Nanobody replacements against a MalT-like TPR protein

The target is a MalT-like TPR region domain-containing protein from Pseudomonadaceae.

Target sequence: MPDTREKTRPLALARQQIARLNPCHEDNYYLANGLLAWSGAVEDSNRILQAALECRFWDEVPLFLHAINLVIFQHDRLGAAHRLEAAARRVQDNASALHKMAIVLRSESIGDTRLALDYLIGQRDSAREAGLRNMLEKRITRLHGLQTLRDAQSRYESRHGPLQRLQQLVEHGLLERLPHDPLHLGYQLSDDRIVLNTLELPPMEQRP

Starting nanobody, numbered sequentially along the chain: EVQLVESGGGLVQAGGSLRLSCVASGITSGLNAVAWYRQPPGNERDWVATIVGIETKYADSVKGRFTVSRDNAKNTLYLQMNSLEPEDTATYYCWDWLLQIWGQGTLVTVSS

This is the structural model for those sequences.
């Protein structure tokens, strides 16, 4: 069977033409994003979303969809955080959620776990709302768990060679038990590095 | 305060079907990034399926048997589960990516 790109190509071209003629169209950017970004044409989709967000200056949705594309397809969490912050300035009802998620994405864009912890701790210490503080506490706890696992991984590998499974850290006595993840997603070994599990999104190939 | 509420779980025989619901408040139709997870007894939560906008993705273990759908008028996400197997026994949760919250879960037990 031809792939889905061949079957959706005429519709995708139509959506691009509609965006050129009317970037303010209320439905086109949403549908175009589904057809373009999710079939490998992320840059074309982001162009449509950019035109939509500029024309539809009240609308947070093109910014939200752009943030999703940045996370899933382009691995740009900091750029996504900026889009969500901009989206939050356009609305009242979802503004708090958009701000909170931007904090999460900013923390995840920080490669050094110590710096990410410093960032989250600073955000927690300045937070006025209990809900935000509780969310940040869980994320701080997850990162402490990650540090514990990575420290144990280093000790394990100095004696036993490359770690193959997280449970080996317990089996060889490096840890009494694997750290608890208060988000219940856990940890995994990816490309010989222990990482946090996140929301499972459509698979994208990682490019080092 | 926004909450996610799952329902529709229960006891079903192997080969049977069940439809789960996840109802949310405060989520606009344009901000849709939600996933189903399941937690077998004594284990971490495993990803089952995701919906983002109009796009859906499934874990290999459930492809062809499970279908995610959404009713925007009711602000409800569904998980249709067909050809159920004992390995599908778990508490099923919905997770909202934007809100960073879980529902309370609904137990599915598949008997032989």
């Amino acid at each position: 069977m031809p792939d889905t790109r061949e079957k959706t190509r005429p519709l995708a071209l139509a959506r691009q033409q509609i965006a050129r003629l009317n970037p303010c169209h209320e439905d086109n950017y949403y549908l175009a994003n589904g057809l373009l970004a999710w079939s490998g044409a992320v840059e074309d989709s982001n162009r449509i979303l950019q035109a939509a967000l500029e024309c539809r200056f009240w609308d947070e949705v093109p910014l939200f969809l752009h943030a999703i594309n940045l996370v899933i397809f382009q691995h740009d969490r900091l750029g996504a955080a900026h889009r969500l912050e901009a989206a939050a300035r356009r609305v009242q009802d979802n503004a708090s959620a958009l701000h909170k998620m931007a904090i999460v994405l900013r923390s995840e864009s920080i490669g050094d776990t110590r710096l990410a912890l410093d960032y989250l701790i600073g955000q927690r210490d300045s937070a006025r709302e209990a809900g935000l503080r509780n969310m940040l506490e869980k994320r701080i706890t997850r990162l402490h768990g990650l540090q514990t696992l990575r420290d144990a991984q280093s000790r394990y590998e100095s004696r036993h060679g490359p770690l193959q499974r997280l449970q080996q850290l317990v089996e060889h006595g490096l840890l009494e038990r694997l750290p608890h993840d208060p988000l219940h997603l856990g940890y995994q070994l990816s490309d010989d590095r222990i990482v946090l599990n996140t929301l499972e999104l459509p698979p994208m190939e990682q490019r080092p | 305060e926004v909450q996610l509420v799952e329902s529709g779980g229960g006891l079903v025989q192997a080969g049977g079907s069940l439809r789960l619901s996840c109802v949310a408040s405060g989520i606009t139709s344009g901000l849709n990034a939600v996933a189903w997870y399941r937690q077998p007894p004594g284990n971490e939560r495993d990803w089952v399926a995701t919906i983002v906008g109009i796009e859906t993705k499934y874990a290999d273990s459930v492809k062809g048997r499970f279908t995610v759908s959404r009713d925007n008028a009711k602000n409800t996400l569904y998980l249709q589960m067909n050809s159920l197997e004992p390995e599908d026994t778990a508490t099923y949760y919905c997770w909202d990516w934007l809100l960073q919250i879980w529902g309370q879960g609904t137990l599915v037990t598949v008997s032989s």

All structures and binding effects described here are computed predictions, and none has been measured.

What does L31K do in the binder's CDR1?

Prediction: The ranking is essentially unchanged, and the parent stays. The leucine lies against target F64, whereas lysine finds no lasting partner, so this lone hydrophobic contact seems dispensable in the starting pose.

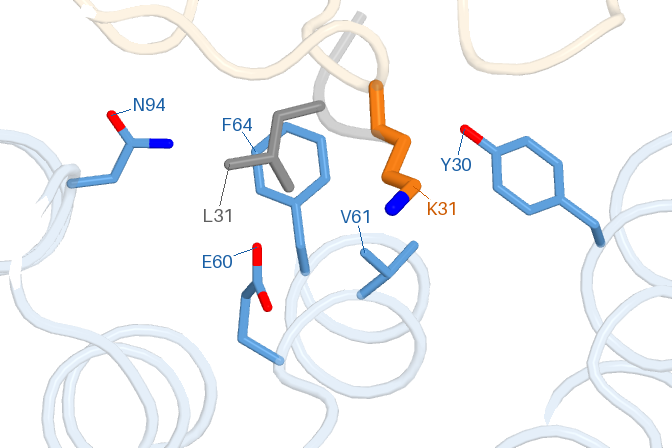
L31K near target E60, V61 and F64, with the old side chain gray, the new one orange and target residues blue. Each close-up shows one of several predicted models, with close polar atoms joined by dashes; some don't hold up in repeat predictions, and the text doesn't count them.

How does A35F/K57I/W97Y fare across the three CDRs?

Prediction: It is strongly disfavored by the calculation and is dropped. Binder F35 reaches target L199, and I57 meets P202. However, Y97 gives up the tryptophan's contacts with target F64, I68 and L105, keeping M101 and adding L199. That lost hydrophobic coverage may matter, but no replacement is isolated.

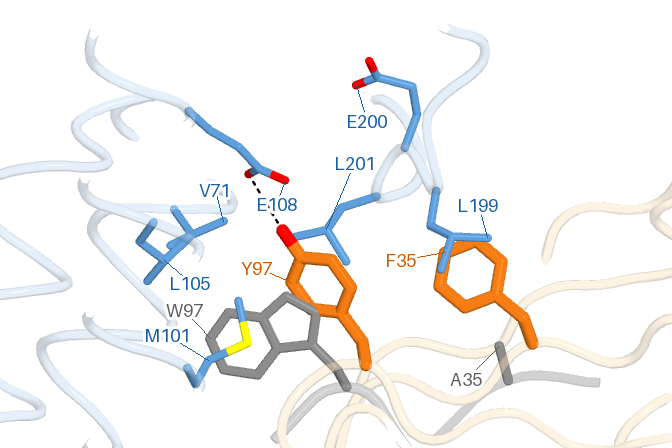
W97Y and A35F with target M101, L105 and L199.

What follows from N32L in CDR1?

Prediction: Predicted affinity increases, making this the new parent. The asparagine only grazes target F64, while leucine rests against it, and binder I27 gains contact with target N94. A nonpolar side chain probably suits the aromatic ring better than an amide.

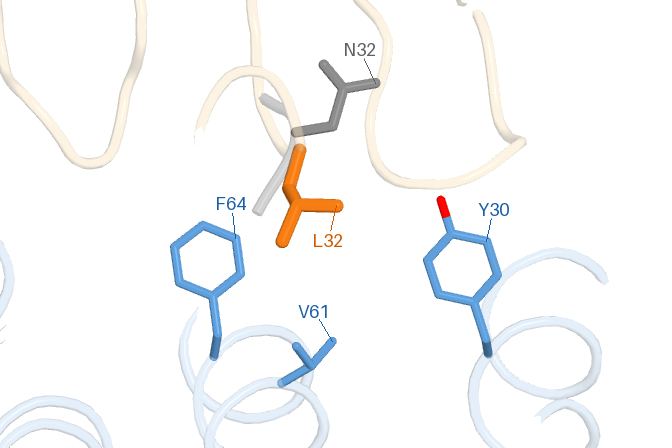
N32L beside target Y30, V61 and F64.

What happens with S29G, also in CDR1?

Prediction: This step ranks worse and is discarded. Glycine lacks the hydroxyl of serine, and the hydrogen bond to target N94 disappears. That loss, perhaps with added loop flexibility, could explain the result.

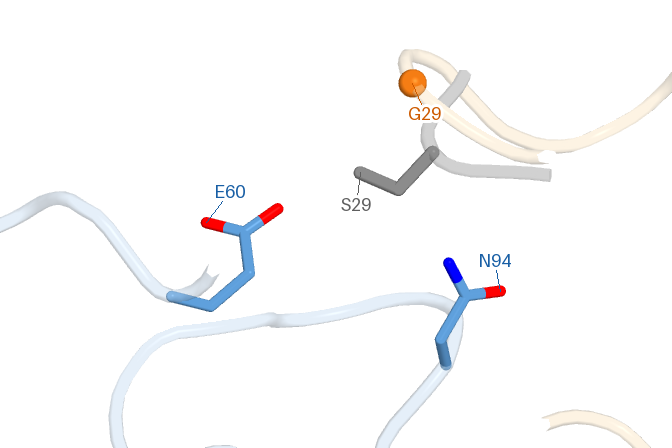
S29G near target E60 and N94.

What is the effect of W95Q in CDR3?

Prediction: It is predicted to destabilize the complex, so the parent stays. Tryptophan spans target L199 and L201, but glutamine reaches only L199. A broad ring likely covers these leucines better than a smaller, polar group.

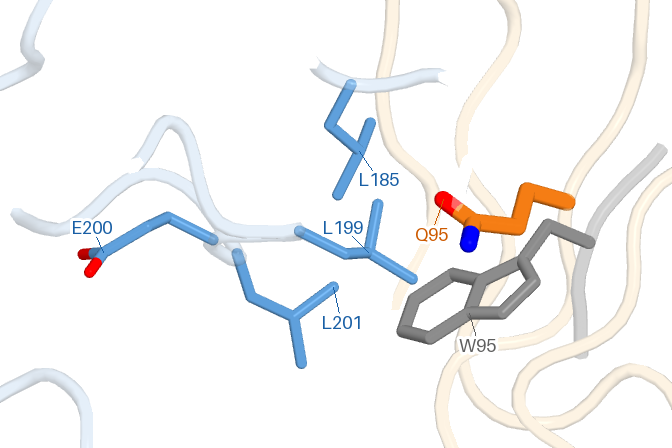
W95Q with target L199 and L201.

How does L32F/A35S/I54E in CDR1 and CDR2 compare?

Prediction: It ranks level with the parent and is not adopted. In a shifted pose, binder F32 extends from target F64 to L65 and I68, while S35 remains marginal. Binder E54 loses target L31 but makes a backbone hydrogen bond to Y30. Gains and losses may cancel.

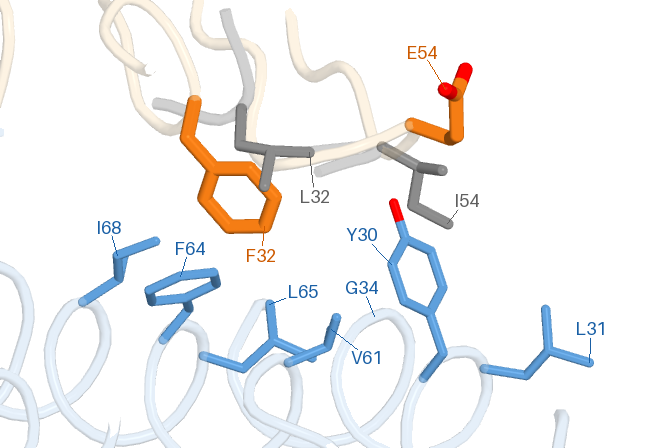
L32F and I54E with target Y30, L31, F64, L65 and I68.

What comes of L98I in CDR3?

Prediction: It outperforms the parent in silico and takes its place. The nanobody repositions, with residue 98 trading target F64, A97 and L98 for I68, M101 and L105. Binder V2 and I27 reach target A97, and T28 forms a backbone hydrogen bond to N94, although binder L32, A33 and W97 leave F64. Isoleucine branches closer to the backbone, which may favor this different seating on the helices.

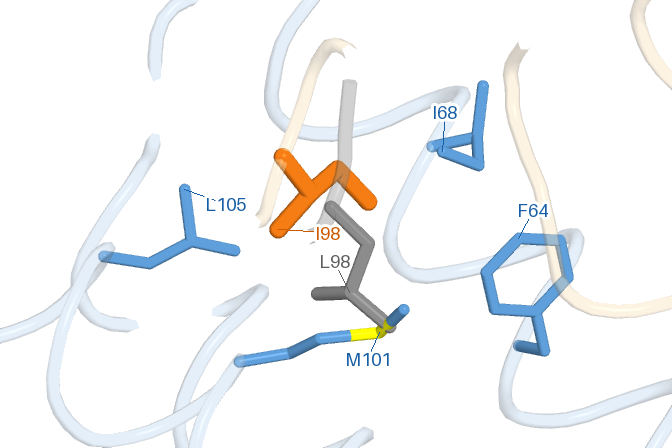
L98I with target F64, I68, M101 and L105, the old binder overlaid on the new pose.

What does G53L do in CDR2?

Prediction: Predicted affinity decreases, and the step is set aside. Glycine only brushes target Y30, whereas leucine engages V61 and F64. Yet the pose moves, undoing the newly acquired contacts with target A97 and N94. The added bulk appears to cost more elsewhere than it gains locally.

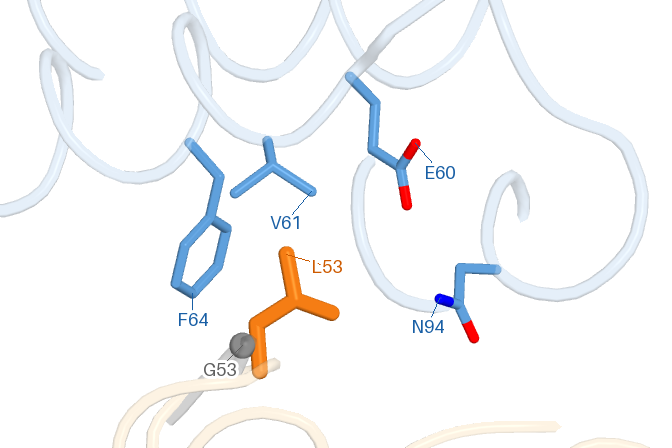
G53L near target V61 and F64, the old binder overlaid on the new pose.

How does L31M in CDR1 turn out?

Prediction: It underperforms in silico and is not kept. In this parent, binder L31 nestles among target E60, V61, F64, N94 and L98, and methionine holds none of them steadily. The position probably matters more now than when lysine was tolerated there, because the leucine has settled into a pocket.

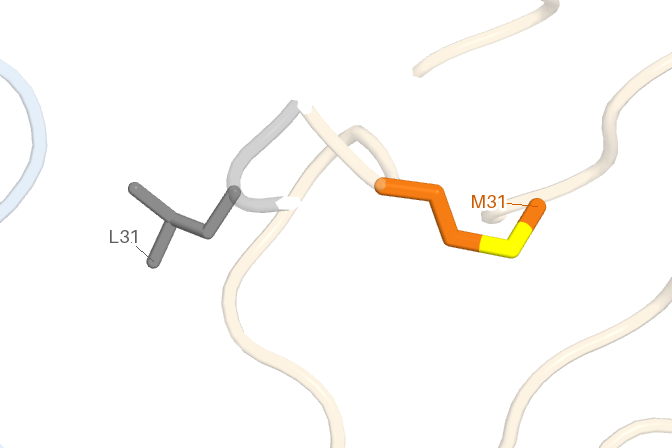
L31M, the old binder overlaid on the new pose, with no target residue close enough to draw.

What about T56S/W97R/L99F in CDR2 and CDR3?

Prediction: The combination ranks far worse, leaving the parent in place. Binder residue 56 has no stable contact either way. R97 loses target I68, V71 and I72 and brings a positive charge near target R77, while F99 swaps K100 for F64 as the pose shifts. Charge repulsion and lost hydrophobic contact are plausible causes, though the replacements cannot be separated.

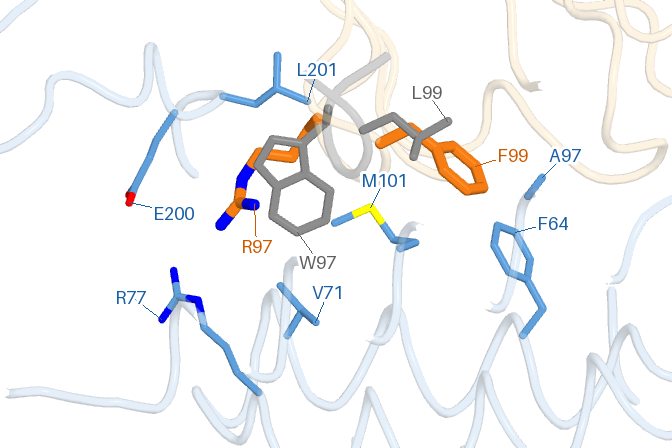
W97R and L99F with target F64, V71, R77, M101 and L201.

Does T56M in CDR2 change anything?

Prediction: The calculation is indifferent, and the parent stays. Neither threonine nor methionine engages the target consistently. Binder Q100 and W102 gain contacts with target L185 and L183, respectively, without evident benefit.

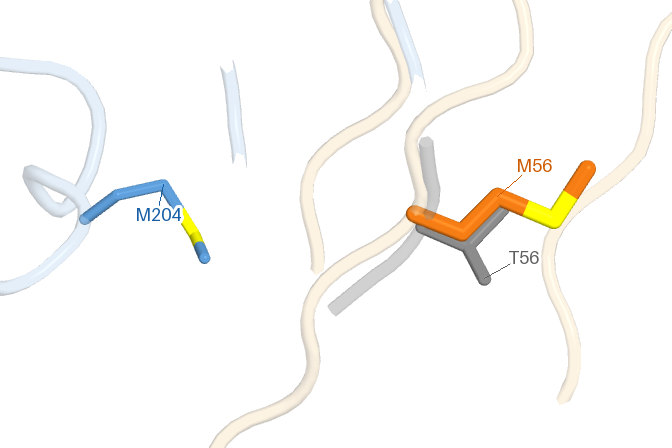
T56M near target M204.

What results from G26T in CDR1?

Prediction: It is predicted to destabilize the complex greatly and is rejected. Both residues merely skim the target, but binder V2 and I27 lose target A97, and the T28 backbone bond to N94 breaks. Glycine may permit a loop shape that branched threonine cannot easily adopt.

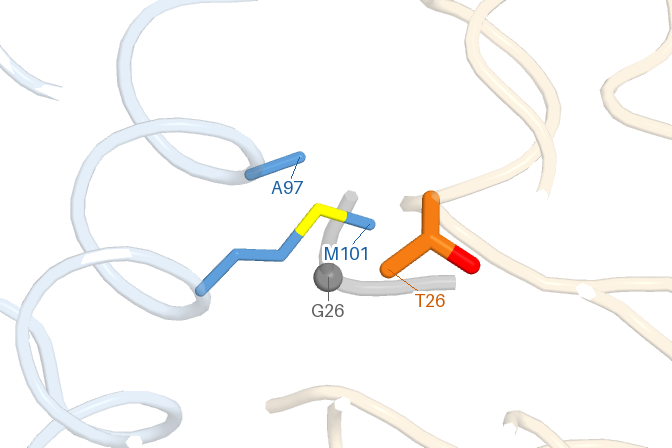
G26T near target A97 and M101, the old binder overlaid on the new pose.

How does T28S/E55F/W97F fare across the three CDRs?

Prediction: This step is favored by the calculation and becomes the parent. Binder S28 preserves both hydrogen bonds to target N94. F55 keeps target W38 but loses G34, and F97 keeps V71, I72 and L201 but loses I68. CDR2 gains contacts with target Y30, L201 and P202. Phenylalanine plausibly suits both nonpolar sites, but no single replacement can be credited.

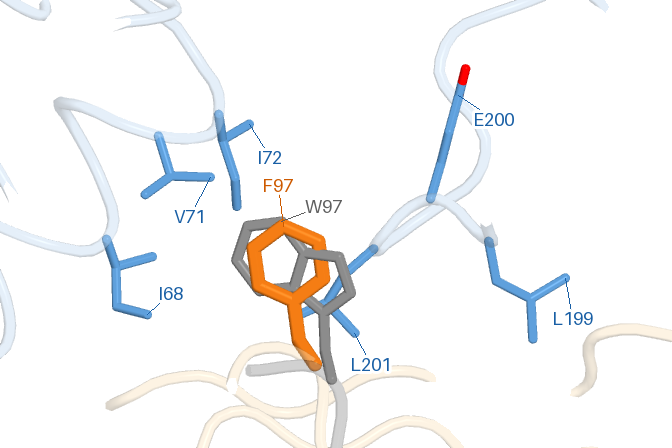
W97F with target I68, V71, I72 and L201.

What happens with V52W in CDR2?

Prediction: Predicted affinity decreases sharply, so valine stays. Tryptophan retains target W38 and L201 and adds P202, but the nanobody shifts, breaking CDR1 contacts with target M101, N94 and E60. The ring seems too large for the existing fit.

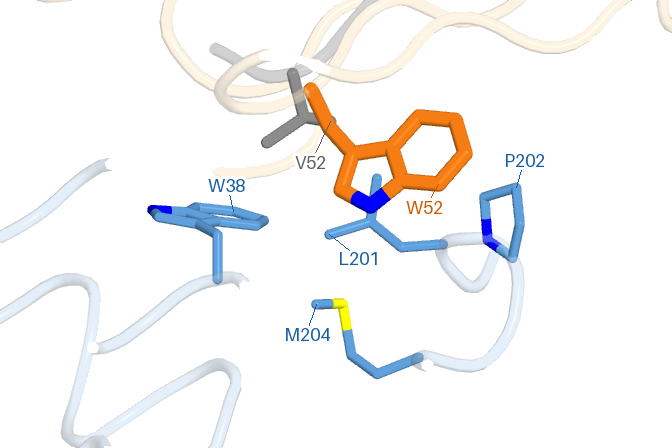
V52W with target W38, L201 and P202, the old binder overlaid on the new pose.

What does L99D do in CDR3?

Prediction: It underperforms in silico by a wide margin and is dropped. Leucine lies against target K100 and M101, with a backbone hydrogen bond to R139. Aspartate makes only a backbone bond to K100, and CDR1 loses contacts as the pose moves. Despite the basic residues nearby, this site appears to prefer nonpolar bulk to negative charge.

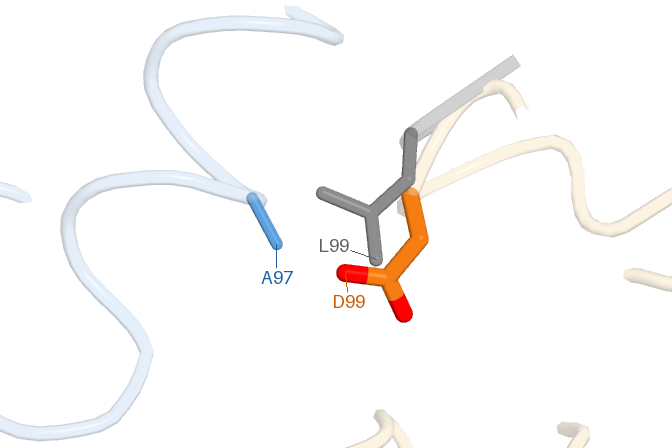
L99D near target A97, the old binder overlaid on the new pose.

Which design ranks best overall?

It carries T28S/N32L/E55F/W97F/L98I and ranks far better than the start, with a confidently predicted interface.

Final sequence: EVQLVESGGGLVQAGGSLRLSCVASGISSGLLAVAWYRQPPGNERDWVATIVGIFTKYADSVKGRFTVSRDNAKNTLYLQMNSLEPEDTATYYCWDFILQIWGQGTLVTVSS

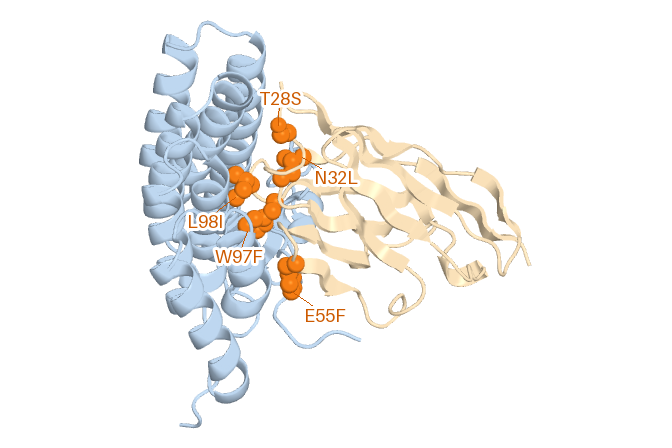
The final complex, with the target pale blue, the binder pale orange and side chains differing from the start as orange spheres.

What does this target want from a binder?

The predictions favor hydrophobic side chains of closely matched size. On the target's helices, binder L31 fills the pocket around F64, I98 covers I68, M101 and L105, and L99 lies against K100 and M101. Aromatic binder residues serve the neighboring surfaces: W95 at target L199, F97 at V71, I72 and L201, and F55 at W38, although both phenylalanines arrive only in combination. Small hydroxyl-bearing residues in CDR1 can hydrogen-bond to target N94, as S28 does in the final pose.

The calculation also favors keeping binder G26 and G53 as glycine and V52 compact, while position 56 appears tolerant. It disfavors glycine at 29, methionine at 31, glutamine at 95, aspartate at 99 and possibly positive charge at 97. Above all, it argues against added bulk that gains a local contact while pulling CDR1 away from target N94 and A97.